# Fitting an antibody around a phenylalanine on a DUF5348 protein

A phenylalanine sits in a loop of this target, between a glycine and a glutamate, with a tyrosine-rich patch of strands nearby. The target is a DUF5348 domain-containing protein from Desulfovibrionaceae, possibly just one domain of it, and the binder is an antibody Fv. Every structure and binding outcome here is computed, and none is measured.

Target sequence: MEYTEANIPVEIKHGEYLNFEDGSYLYWESNGEAKNVFLGSGFEPDTEIFPGNSWEFSKSGKQFRLTAKFEDALLVEKL

Starting antibody: VH: QVKLVESGGGVVQPGRSLRLSCEASGFTYDSGQVHWVRQAPGKGLEWVAVINLVIGPKYYADSVKGRFTISRDNSKNTVFMQMDSLRAEDTAVYYCHRTLFLDGKVFDYWGQGTLVTVSS VL: DIQMTQSPSTLSASVGDRVTITCRASQSISNKLAWYQQKAGKAPKLLIYKASTLHSGVPSRFSGSGSETDFTLTISSLQPDDVATYYCQQSDVFPLTFGQGTKVEIK

Modelled complex:
Amino acid sequence: MEYTEANIPVEIKHGEYLNFEDGSYLYWESNGEAKNVFLGSGFEPDTEIFPGNSWEFSKSGKQFRLTAKFEDALLVEKL
Amino acid sequence: QVKLVESGGGVVQPGRSLRLSCEASGFTYDSGQVHWVRQAPGKGLEWVAVINLVIGPKYYADSVKGRFTISRDNSKNTVFMQMDSLRAEDTAVYYCHRTLFLDGKVFDYWGQGTLVTVSS
Amino acid sequence: DIQMTQSPSTLSASVGDRVTITCRASQSISNKLAWYQQKAGKAPKLLIYKASTLHSGVPSRFSGSGSETDFTLTISSLQPDDVATYYCQQSDVFPLTFGQGTKVEIK
């Protein structure tokens, strides 16, 4: 564990994660072309983000944006 | 052939410790998640703990927090659960359960379980 | 913690009947709901994940539906091989939690 919501905006590298207030977490894995993003303990990634693209989601009444960097980083922003 | 084998169960008195092992054959523990799930005799399933093999965090059910510790060995072929300060209510079959997403597919593996009996 | 409440606790039906089992979460879990089948003396087996996605190798008579708080497992035509206890589990937030189980029997 490396980050919390208080650290946003933050870039998350492979092997790093962000804890949400509700006890779930956010991390990613590369599939060679894009970032498979996981929100919590599910069986499948919640989304796949190609480099340069973004994905937005809501959790606990808050809105977030994830941006896949061309480097090994996922930018997390609060909207 | 992918297989999970639990071991380390037995009969112990309250307050004692046991260490459970979940050995993988046919793969290593380098991605996905490994859970421990228990089932008391005649009862339902209860989730106990998880280790996320990608990022490393561990989570526990409140009933075991502070007493049980999940870990992975350096060779990445065995996941452990150290169970300290055992109580009668910890009596159960303990299952090792692995979840994995690989090559666009979901994999779900269970061992056959190991029995832990805590009695005075 | 999220409580998962299954209904009914026990279900008895005839071969060929349509069977439904419900699972209610105490708060929204979006679609992060799995169904497991456990036969007596065996480890559980994944049937459905992400509320409605059938796991590989599971017969097509099984289906799942629902989102947020209310979920249903359906067996379109009950077979003798389906005698088992069925559990739902949420995987949205820790601690992960199972429903109490539904035992399915044949009359």

HC and LC mark the antibody's heavy and light chains, each numbered sequentially. Each candidate is compared with the parent sequence, meaning the best design so far.

## The rim of the site

Does LC K32Y + LC F94E reduce predicted affinity? LC K32 forms a salt bridge with target D46 and a hydrogen bond to the target L39 backbone, while LC F94 rests against target Y25 and S41.

Prediction: No, affinity seems steady, and the parent stays. The tyrosine hydrogen-bonds to D46, and the glutamate to Y25 and S41. These gains may offset the lost salt bridge and several lost HC hydrogen bonds.

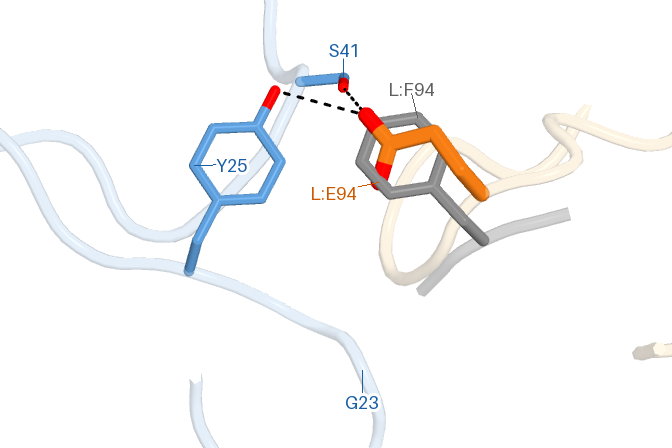
LC F94E beside target G23, Y25 and S41, with the old side chain gray, the new one orange and the target blue. Dashes in these pictures mark polar contacts in a single prediction; some don't hold up in repeat predictions, and the text doesn't count them.

Does HC V54I + LC K50P affect binding? HC V54 lies against target Y27 and E29, and LC K50 makes a salt bridge with target E44.

Prediction: It doesn't appear to, so neither swap is kept. The longer isoleucine also reaches target H14, while proline touches E44 without pairing with its charge. That salt bridge may be dispensable, or compensated by other contacts.

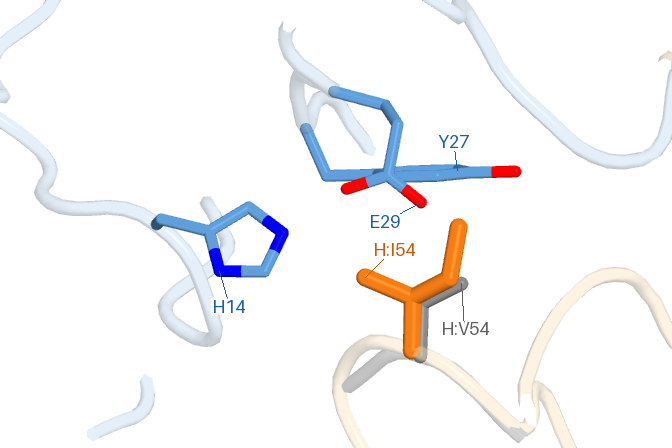
HC V54I with target H14, Y27 and E29.

Does LC S91Q + LC F94W show enhanced affinity over the parent? LC S91 touches target S41 and shares a backbone hydrogen bond with it, and LC F94 contacts target Y25 and S41.

Prediction: No, affinity is comparable, and the parent stands. Glutamine keeps the backbone bond and reaches target F43, the loop phenylalanine, though LC A34 loses touch with that ring. Tryptophan covers the same residues as before, suggesting that a larger aromatic fits.

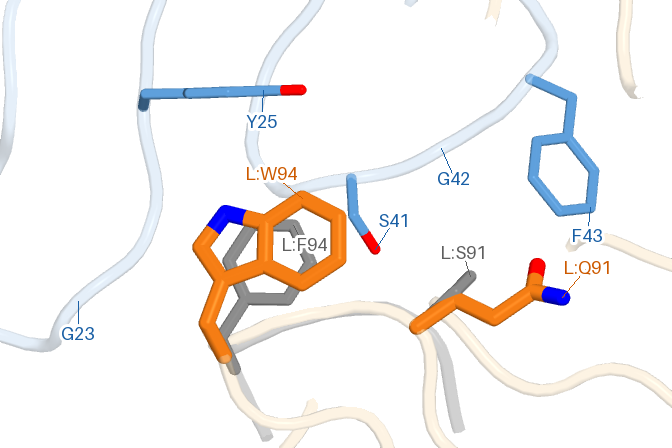
LC S91Q and LC F94W with target G23, Y25, S41, G42 and F43.

In which direction does HC F101Y move binding? This CDR-H3 phenylalanine leans on target E44 and P45.

Prediction: Binding moves neither way, and the swap is dropped. Tyrosine makes the same contacts, and its hydroxyl finds no hydrogen-bond partner on the target, so the ring probably does the work.

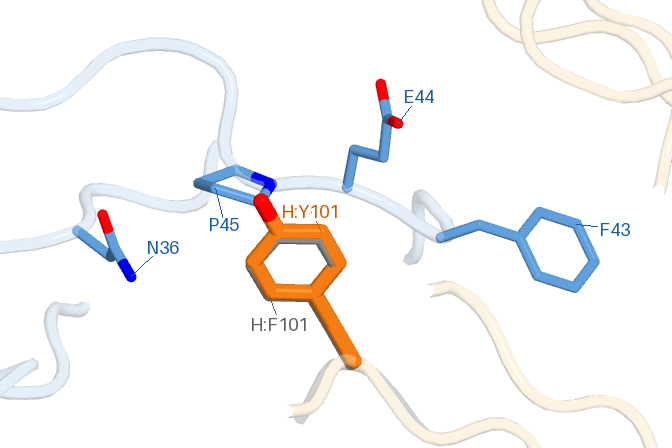
HC F101Y with target N36, F43, E44 and P45.

## The tyrosine patch and S41

What does HC P57K + LC N31S do to binding? HC P57, in CDR-H2, sits against target Y17 and Y25. LC N31 has no stable contact with the target.

Prediction: It strengthens binding, and this candidate becomes the parent. Lysine retains both tyrosine contacts and hydrogen-bonds to target N19, although HC Y59's bond to N19 is among those lost. The serine makes no stable contact either. Lysine's long stem and polar tip plausibly suit this patch, but the pair cannot be credited separately.

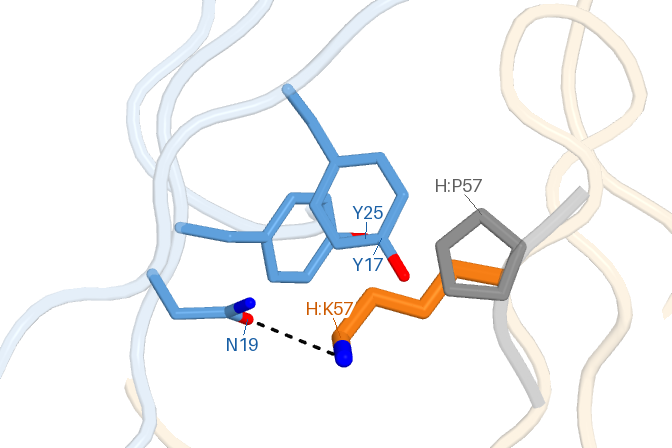
HC P57K with target Y17, N19 and Y25.

Would HC G32I + LC F94K bind more weakly or more strongly than the new parent? HC G32 only grazes target E29, while LC F94 spans target Y25 and S41.

Prediction: More weakly, most likely, so the parent stays. Isoleucine just brushes target Y27. The new lysine touches Y25 but not S41, and HC K57 loses its bond to N19. Either the lost ring or a stiffer backbone at HC 32 could be responsible.

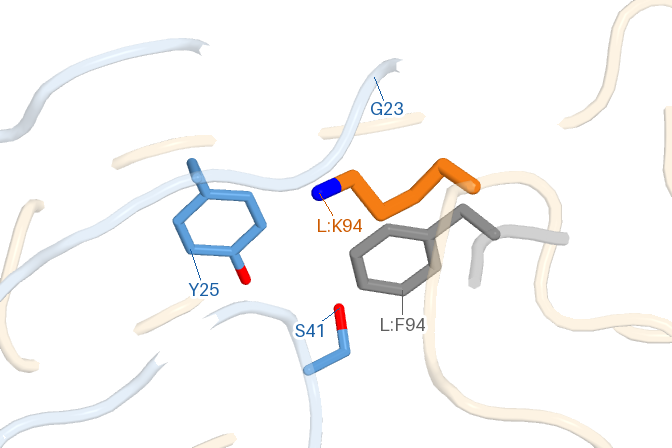
LC F94K with target G23, Y25 and S41.

Does HC V34L + LC L96F reduce predicted affinity? HC V34 makes no lasting target contact, and LC L96 is at the edge of reach of target S41.

Prediction: No, affinity seems unchanged, and both swaps are set aside. The new leucine stays off the target, while the phenylalanine settles against S41. A small polar serine probably offers a ring little extra surface.

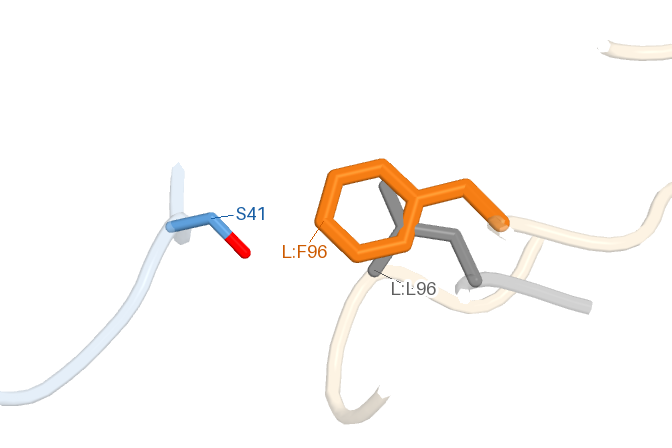
LC L96F with target S41.

Does LC F94R on its own affect binding? The parent's ring contacts target Y25 and S41.

Prediction: It seems to: binding weakens, and phenylalanine stays. Arginine touches Y25 and hydrogen-bonds to target N19, but leaves S41, while HC Y59 comes away from Y25. Like lysine, it may be poor at bridging Y25 and S41, which the tolerated glutamate and tryptophan both manage.

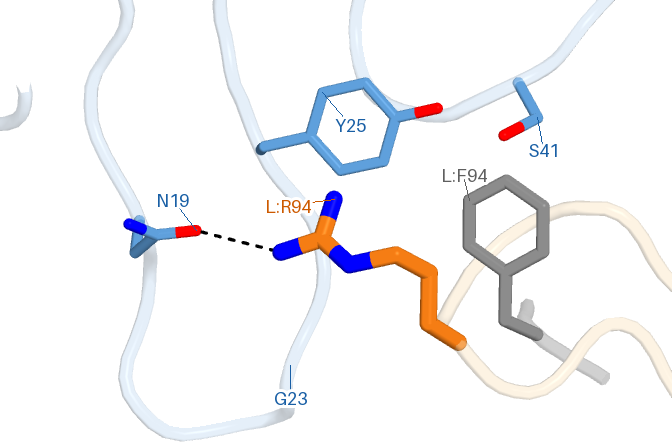
LC F94R with target N19, G23, Y25 and S41.

## The S41–P45 loop and its neighbors

Does HC F101W + LC A34E show enhanced affinity over the parent? HC F101 rests on target E44 and P45, and LC A34 on target F43.

Prediction: Yes, affinity is enhanced, and both swaps carry forward. Tryptophan keeps the E44 and P45 contacts. Glutamate touches F43, despite bringing a like charge near E44. HC H97 now meets F43 too, and HC Q33 and LC S91 hydrogen-bond to the target G42 backbone. The loop seems more snugly held, though either swap could be the cause.

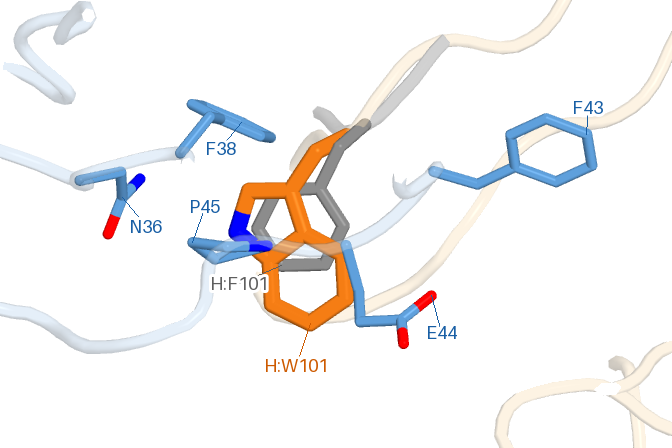
HC F101W with target N36, F38, F43, E44 and P45.

Which way does LC S91G + LC F94Y shift binding? LC S91 now touches target F43 and uses its backbone to bond with target S41 and G42. LC F94 still contacts target Y25 and S41.

Prediction: Sharply downward, and the candidate is discarded. Tyrosine preserves the ring contacts and adds a hydrogen bond to Y25. Glycine keeps only the S41 bond, while HC Q33 lets go of G42 and HC H97 of F43. Glycine loosening the hold on the loop is the likelier explanation, though it is not tested alone.

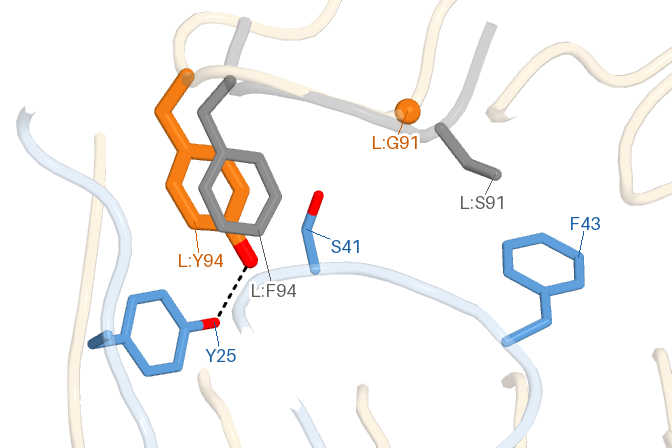
LC S91G and LC F94Y with target Y25, S41 and F43.

What does HC S31D + LC F94R do to binding? HC S31 lightly brushes target E29, and LC F94 lies across target Y25 and S41.

Prediction: It greatly weakens binding, so the parent holds. Arginine hydrogen-bonds to Y25 and the target G23 backbone but again abandons S41. HC K57 slips off Y25, and LC S91 off target F43. Arginine is already unfavorable alone in the earlier model, and an aspartate near E29 may add repulsion.

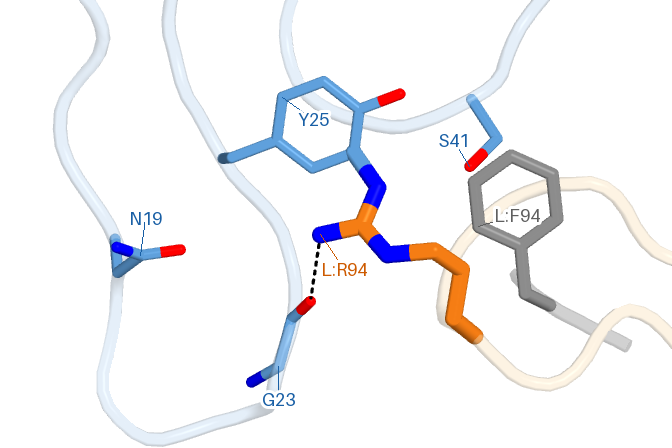
LC F94R with target N19, G23, Y25 and S41.

Would LC Q89N bind more weakly or more strongly? The glutamine makes only glancing contact with target F43.

Prediction: Probably neither, and the parent is retained. The shorter asparagine is just as marginal to F43, so there seems to be little at stake in this swap.

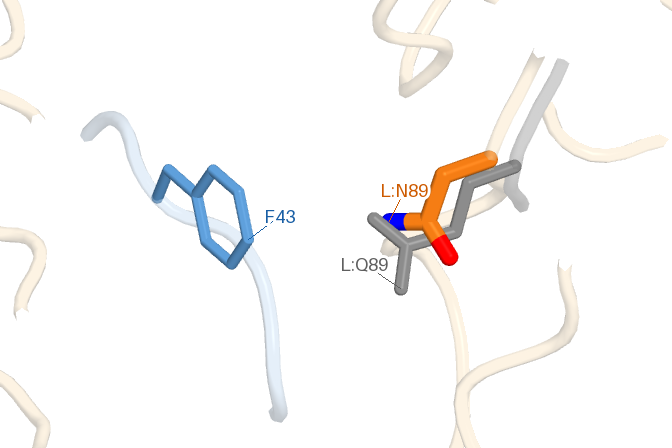
LC Q89N with target F43.

## CDR-H3 and CDR-H1

Does HC V106L reduce predicted affinity? This CDR-H3 valine presses against target F43.

Prediction: No, affinity seems to increase, and this becomes the parent. Leucine contacts the same ring with no new partners, while HC V54 loses contact with target E29. The gain belongs to this swap alone, perhaps because the longer hydrophobic side chain fits F43 more closely.

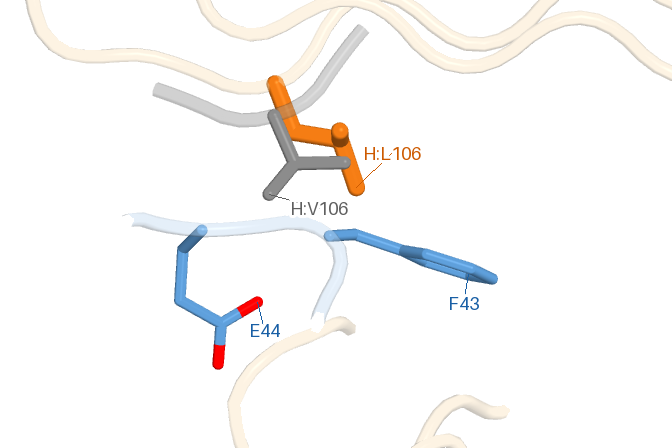
HC V106L with target F43 and E44.

Does HC S31K affect binding? In this parent, the serine hydrogen-bonds to target E29.

Prediction: It doesn't appear to, so serine remains. Lysine lies along E29 and hydrogen-bonds to the target S30 backbone, while HC G32 picks up a backbone bond to E29. No salt bridge forms, and the exchange of polar contacts probably comes out even.

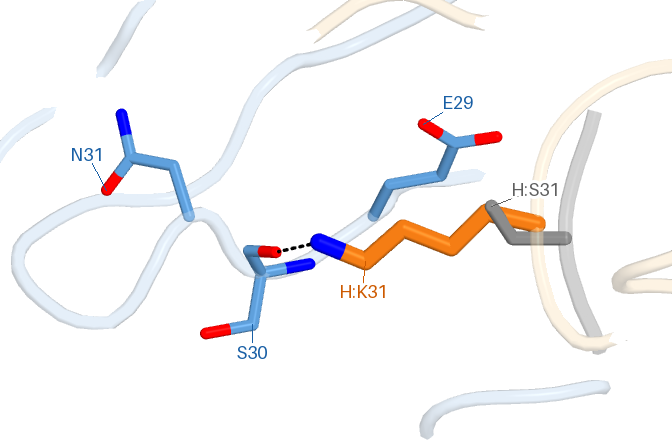
HC S31K with target E29, S30 and N31.

Does HC T99I + HC L106D show enhanced affinity over the parent? Both original residues sit against target F43.

Prediction: No, affinity is greatly diminished, and the parent stays. Isoleucine keeps its contact with the ring, but aspartate has no stable hold on the target. Replacing a hydrophobic wall with a short, charged group probably explains the drop, although a bulkier residue at HC 99 could contribute.

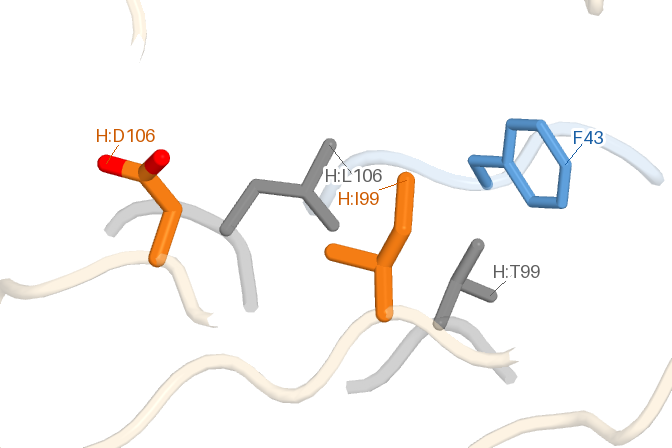
HC T99I and HC L106D with target F43, the old binder overlaid on the new pose.

## What this target wants

The best design carries HC P57K + HC F101W + HC V106L + LC N31S + LC A34E. Its interface is confidently modelled, and it is predicted to bind far better than the starting antibody.

Final antibody: VH: QVKLVESGGGVVQPGRSLRLSCEASGFTYDSGQVHWVRQAPGKGLEWVAVINLVIGKKYYADSVKGRFTISRDNSKNTVFMQMDSLRAEDTAVYYCHRTLWLDGKLFDYWGQGTLVTVSS VL: DIQMTQSPSTLSASVGDRVTITCRASQSISSKLEWYQQKAGKAPKLLIYKASTLHSGVPSRFSGSGSETDFTLTISSLQPDDVATYYCQQSDVFPLTFGQGTKVEIK

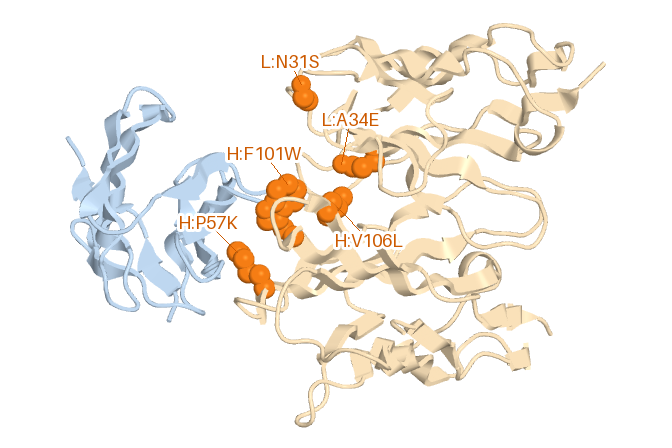
The final complex, with the target pale blue, the binder pale orange and side chains that differ from the start as orange spheres.

The predictions favor enclosing target F43 from both chains, using HC H35, H97, T99 and L106 with LC E34, S91 and L96. Hydrophobic leucine at HC 106 has the clearest support. HC Q33 and the LC 91–93 backbone hold target S41 and G42 through hydrogen bonds, while an aromatic at HC 101 covers target E44 and P45. Tryptophan there is favored together with LC E34.

On the strands, the models favor side chains that lie along target Y17, Y25 and Y27, as HC V54, I55, K57 and Y59 do between them, with K57 supported only alongside LC S31. LC 94 should reach both target Y25 and S41, as phenylalanine does.

The predictions argue against arginine at LC 94 and, less directly, against lysine there, glycine at LC 91 and aspartate at HC 106. Extra hydrogen bonds around the rim do not reliably improve predicted binding.